# A nanobody against an Atopobiaceae PRD domain protein

The target was a PRD domain-containing protein from Atopobiaceae, possibly a single domain of a larger chain.

Target sequence: MERDELDERIEVLRSCGFVDDAQARELEGMAEALVRECGVSRESEVLATLVTHVAAALRRVREGEPITPLAPETLQDVRESPVYEEALRIQRELLDIISTELPDAEKDFVLVHVGGLLLSQANE

The binder was a nanobody (VHH), numbered here sequentially rather than by an antibody scheme.

Starting nanobody: QVQLVESGGGLVQAGGSLRLSCAASGRIGRKILTGWFRQAPGKEREFVAVVFPSDGFIDYAHSVKGRFTISRDNAKNTVYLQMNSLKPEDTAVYYCAVFARDSSGKLETYWGQGTQVTVSS

The two are predicted to dock like this:
């Protein structure tokens, strides 16, 4: 069986130095949780994008690089989304899988990505 | 056989600019990541700039953000690194890399030979 695109994405993220071996395993666990919780396909581009953005967040934290916070309007749109409470629950599960403590601005970006994933599944 | 060829390195004064190019000879399968890495004397190789072609995600090392820009010309199978406001600490050998599936679907990593960038103060 060929390695799927998500496995390849995580291996590339590890190989290029975004994440170490332990963090790569955390990303794999995070992806499995999203497949289970959201019913998303492992082949989903939205899932791969979320994983890549979390890996980039881990790199930014390691390098002491702050991210520009989401605009207040974007955060309000997220809070008004019909998937907000579910996105919050899932975001907390993902953050428990990741041993690195993310700054609030990074947690907000994870939340937006989880919300987007949930909305993509609601349309099918 | 795939070969990556870097060009555009050289000696430049601090504050100057250089543009690196990396052209691939031969056929590369489905690209997963294309990017630039560098290694300074006595230091480990470090990430500089990458792009994931499937979704267009781009990321930069903190030390170069705002000064360096990665771009691609898919028709020429070429990736570029525009390096502005160069500092002596940017002195390194710069490598391009492509992470891709080969013709059999197996993940392969291709590296160039490197091009020296020297920034004098």

The site on the target spanned two helices. The first mixed charged residues (Glu5, Glu8, Arg9, Glu11) with nonpolar ones (Val12, Leu13, Cys16) and led into a loop bearing Phe18. The second carried Thr52, Ala56 and Arg59.

All structures and outcomes here were computed, and no binding was measured. Each trial made substitutions in the best nanobody so far, called the parent, and was compared with it.

## CDR1 and CDR3 along the first helix

Trial 1 made R101V in CDR3, where Arg101 had packed against target Glu8 and formed a salt bridge with it. The variant was predicted to bind much more tightly and became the parent. Val101 still touched Glu8, while binder Arg30 moved its salt bridge from target Glu5 to Glu8. Removing one arginine may have let the other settle into a better position.

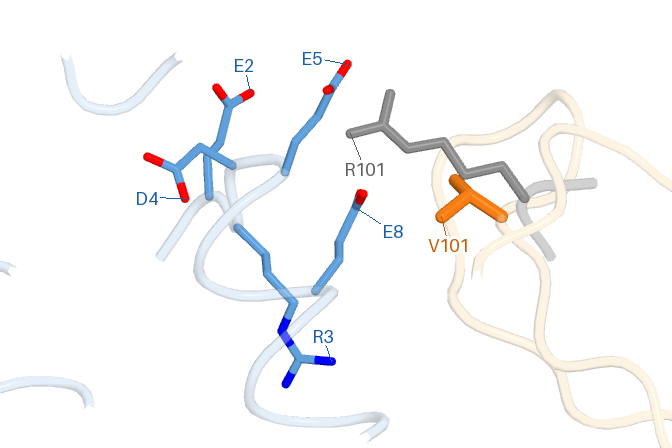
R101V near target Glu5 and Glu8, with the old side chain in gray, the new one in orange and target residues in blue. Each close-up shows one of several predicted models, with close polar atoms joined by dashes; the text counts only contacts that most of the models share.

Trial 2 combined G29R, I32V and K106E. Ile32 in CDR1 had rested on target Glu8 and Val12, whereas Gly29 and Lys106 had no steady contacts. Predicted binding was weaker. Val32 reached only Val12, the new charges found no partners, and binder Leu107 came away from target Glu11 and Val12. Looser packing on this helix was a plausible cause, but no single substitution could be blamed.

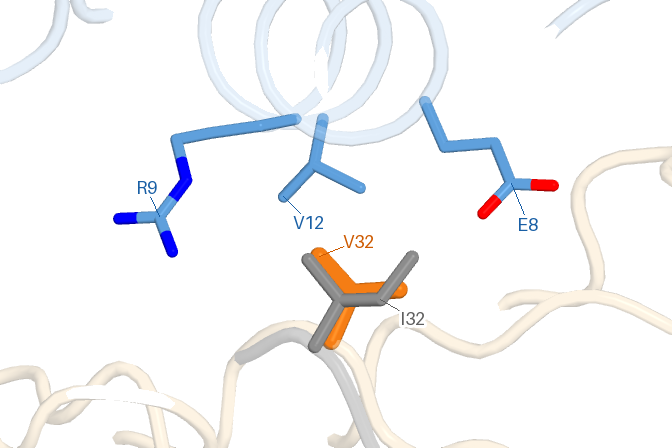
I32V beside target Glu8, Arg9 and Val12.

## CDR2 and the second helix

Trial 3 paired I32M with D59Y. Ile32 lay on target Glu8 and Val12, and binder Asp59 touched target Phe18 and formed a salt bridge with target Arg59. The pair was predicted to bind far more weakly. No reliable binding arrangement emerged, so contacts could not explain the result, although tyrosine lacks the charge needed for that salt bridge.

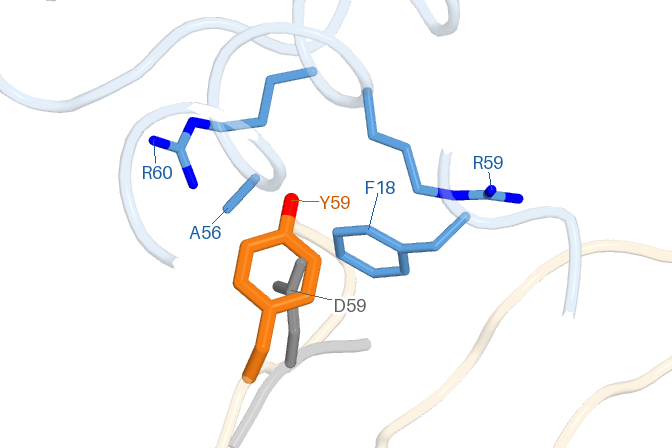
D59Y with target Phe18, Ala56, Arg59 and Arg60.

Trial 4 introduced P53V and F57W in CDR2. Pro53 had made no lasting contact, and Phe57 had lain against target Thr52, His53 and Ala56. This design was predicted to bind more tightly, and both substitutions were carried forward. Trp57 kept Thr52 and Ala56 and exchanged His53 for Phe18, while Val53 stayed off the target. The larger ring may have fitted better, or replacing proline may have relaxed the loop.

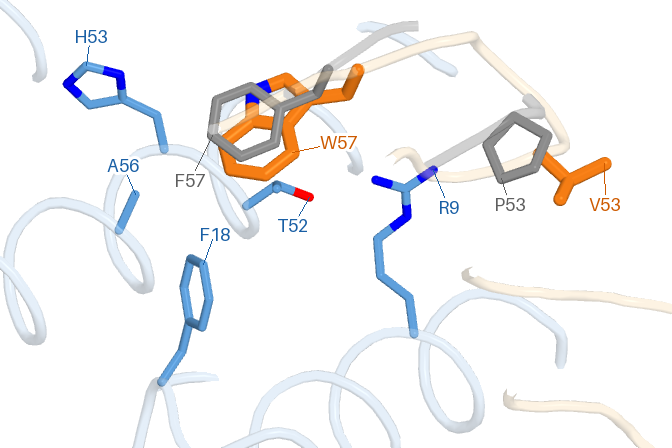
F57W and P53V near target Arg9, Phe18, Thr52 and Ala56.

Trial 5 changed two CDR2 aspartates with D55G and D59E. Asp55 had formed a salt bridge with target Arg9, and Asp59 had paired with target Arg59 beside Phe18. Much weaker binding was predicted. Glu59 kept those contacts and also reached target Arg60, but Gly55 merely grazed target Glu45, and binder Ser54 lost its hydrogen bond to Arg9. Losing the polar hold on Arg9 seemed the likelier cause, though binder Trp57 also slipped off target Phe18 and Ala56.

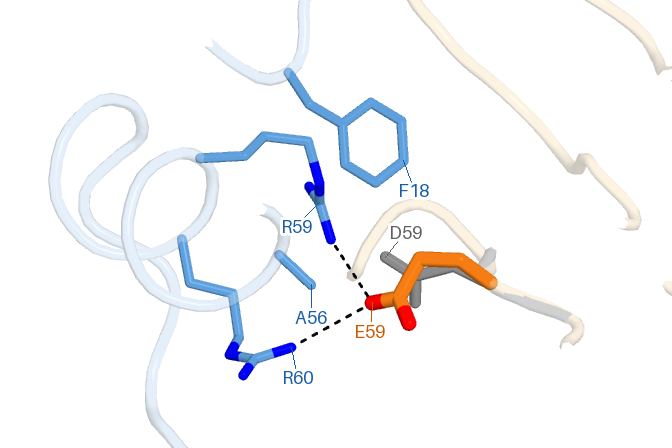
D59E among target Phe18, Ala56, Arg59 and Arg60.

Trial 6 combined D59Y with S104V and K106W in CDR3. Only Asp59 had engaged the target, at Phe18 and Arg59. The variant was predicted to bind more weakly than the parent. Tyr59 packed against target Phe18, Ala56 and Arg59, and the CDR3 replacements made no steady contact. The added packing probably failed to repay the lost salt bridge.

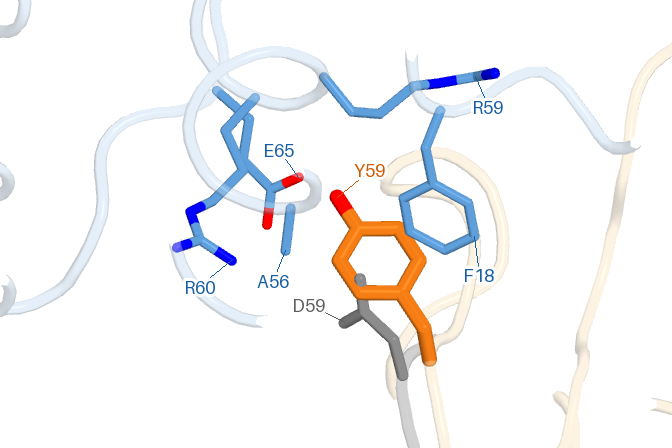
D59Y alongside target Phe18, Ala56 and Arg59.

## The surface around target Val12 and Cys16

Trial 7 made I32V, L33A and K106R. Ile32 had touched target Glu8 and Val12, Leu33 had touched Val12, and Lys106 had no regular partner. Tighter binding was predicted, and this design became the parent. Val32 kept its predecessor's contacts, Ala33 only brushed Val12, and Arg106 stayed clear of the target. Meanwhile, binder Phe37, Phe47 and Val50 closed onto target Cys16. Smaller CDR1 side chains may have let the helix sit closer to the framework, although none of the substitutions was tested alone.

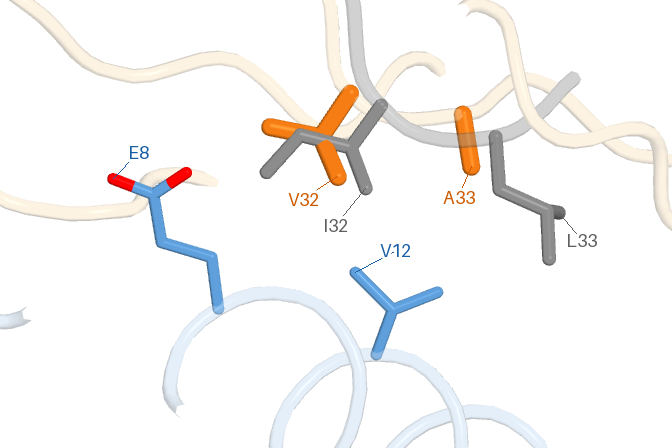
I32V and L33A next to target Glu8 and Val12.

Trial 8 replaced two phenylalanines with F52D and F99W. Binder Phe52 had covered target Arg9, Val12 and Leu13, and Phe99 had covered target Val12, Ser15 and Cys16. The result was predicted to bind far more weakly. Trp99 retained its packing and added a hydrogen bond to Ser15. Asp52 formed a salt bridge with Arg9 but left Val12 and Leu13, and binder Ser54 lost its bond to Arg9. Putting a charge where a ring had covered nonpolar surface was the likely cost.

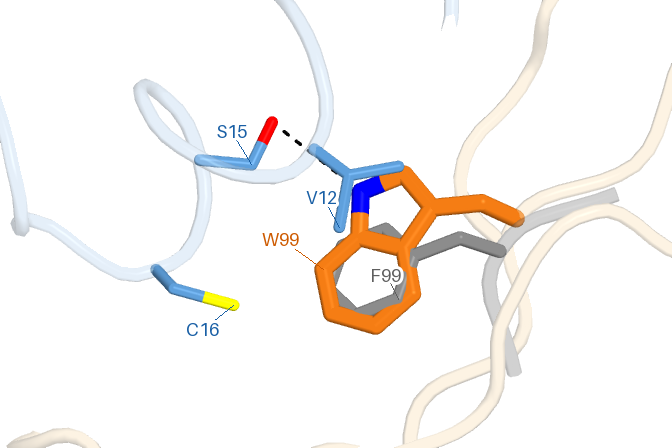
F99W against target Val12, Ser15 and Cys16.

## CDR2 between the helices

Trial 9 applied F52W, D55E and W57L. Phe52 had rested on target Arg9, Val12 and Leu13, Asp55 had paired with Arg9, and Trp57 had contacted target Phe18, Thr52 and Ala56. Predicted binding weakened sharply. Trp52 kept the old contacts and added Thr52, the only target residue that Leu57 reached. Glu55 still paired with Arg9 but pressed against the like charge of target Glu45. Binder Ser54 lost Arg9, and binder Phe47 and Val50 lost target Cys16, suggesting that the reshaped loop displaced its neighbors.

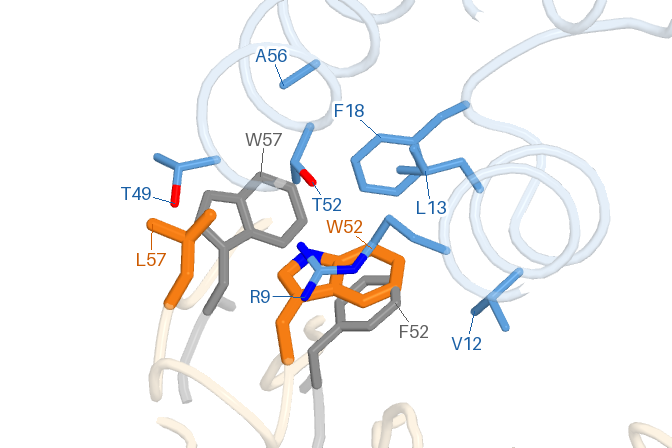
F52W and W57L near target Arg9, Val12, Leu13, Phe18, Thr52 and Ala56.

Trial 10 tested D59H alone, replacing the aspartate that touched target Phe18 and paired with target Arg59. It was predicted to bind more weakly. His59 packed on Phe18 and Ala56 without a salt bridge, and backbone hydrogen bonds from binder Tyr60 to target Arg59 and from binder His62 to target Glu63 disappeared. As with tyrosine, a ring seemed a poor substitute for the negative charge.

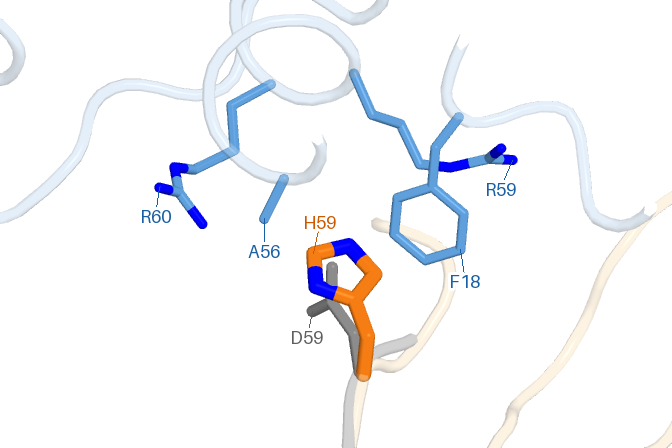
D59H facing target Phe18, Ala56, Arg59 and Arg60.

Trial 11 made the reversal W57F, removing the tryptophan that lay on target Phe18, Thr52 and Ala56. Predicted binding was essentially unchanged, and the parent was retained. Phe57 touched only Thr52, so tryptophan's wider reach apparently mattered little in this parent. That cast doubt on crediting F57W alone for the gain in trial 4.

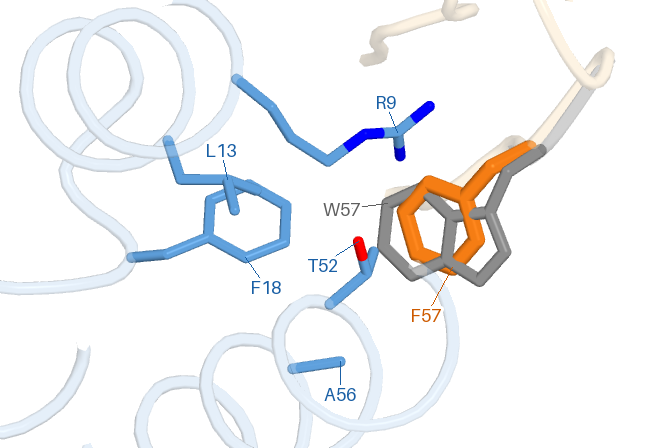
W57F with target Leu13, Phe18, Thr52 and Ala56.

## The acidic edge and the nonpolar center

Trial 12 made V101K, where valine had packed against target Glu8. The variant was predicted to bind about as tightly as the parent and was not kept. Lys101 preserved the packing and added a salt bridge to Glu8, perhaps too exposed to water to help. Positive charge alone was therefore unlikely to explain the starting arginine's poor showing.

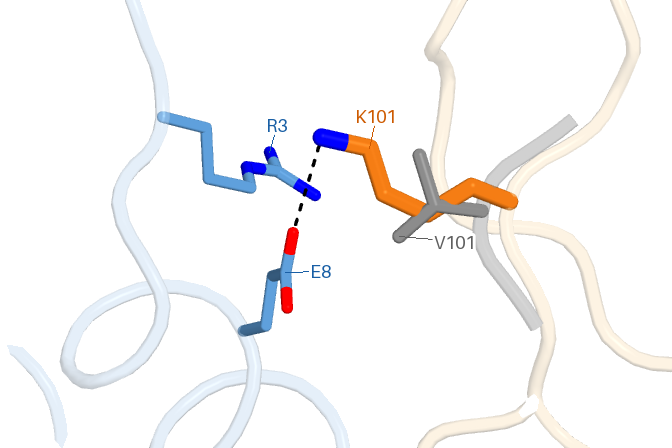
V101K near target Arg3 and Glu8.

Trial 13 replaced the same valine, still resting on target Glu8, with V101T. Again, the prediction showed no clear change, and Val101 stayed. Thr101 hardly reached Glu8, while binder Ala33 settled onto target Val12. Close contact from position 101 appeared dispensable.

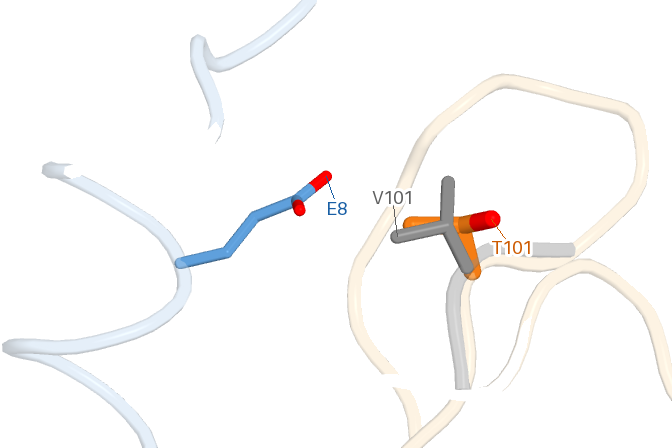
V101T beside target Glu8.

Trial 14 made V50G in CDR2, where Val50 had packed against target Cys16 and Phe18. This variant was predicted to bind much more weakly. Gly50 made no steady contact, binder Phe47 lost Cys16, and the backbone bonds to target Arg59 and Glu63 broke, although binder His62 found a new one to target Glu65. Removing the side chain probably left a cavity in the nonpolar center and unsettled its surroundings.

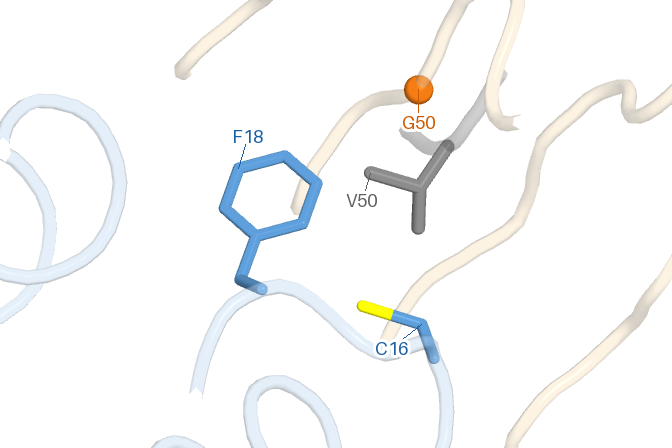
V50G opposite target Cys16 and Phe18.

Trial 15 made L107D in CDR3, where leucine had leaned on target Glu8 and Glu11. Binding was predicted to stay about the same, so the parent stood. Asp107 formed a salt bridge with target Arg3 but sat near the negative Glu11, and the attraction and repulsion may have canceled.

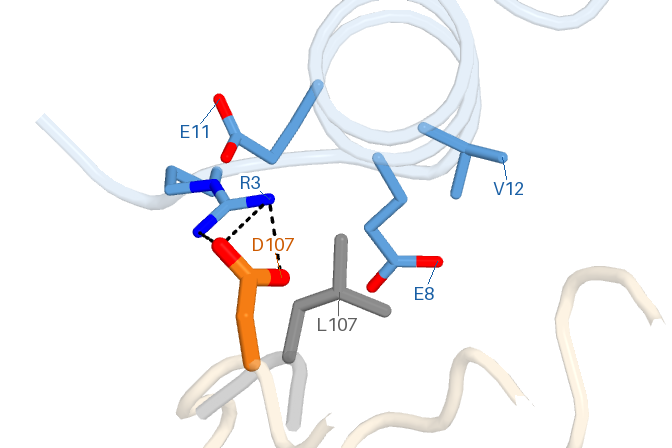
L107D among target Arg3, Glu8, Glu11 and Val12.

## What the target wanted

The best design came from trial 7 and carried I32V, L33A, P53V, F57W, R101V and K106R. It was predicted to bind far more tightly than the starting nanobody, with a confidently modelled interface.

Final nanobody: QVQLVESGGGLVQAGGSLRLSCAASGRIGRKVATGWFRQAPGKEREFVAVVFVSDGWIDYAHSVKGRFTISRDNAKNTVYLQMNSLKPEDTAVYYCAVFAVDSSGRLETYWGQGTQVTVSS

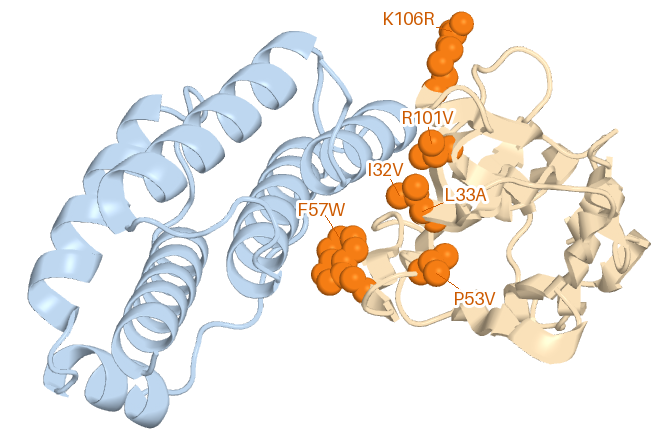
The final complex, with the target in pale blue, the binder in pale orange and side chains that differ from the start as orange spheres.

The predictions favored a filled nonpolar center, with binder Val50, Phe37, Phe47, Phe52 and Phe99 covering target Val12, Leu13, Cys16 and Phe18. Val50 had the most direct support. Small side chains at binder positions 32 and 33 suited this arrangement as part of a combined change, and position 57 accepted either phenylalanine or tryptophan.

Around that center, the predictions favored aspartates at binder positions 55 and 59, paired with target Arg9 and Arg59, with binder Ser54 also bonding to Arg9. The acidic edge was more permissive: binder position 101 took valine, lysine or threonine, and position 107 took leucine or aspartate.

The predictions argued against arginine at binder position 101, glycine at 50 and a ring at 59. Less certainly, since they were tried only in combinations, they also disfavored replacing Phe52 or Asp55. A new salt bridge did not by itself bring tighter predicted binding.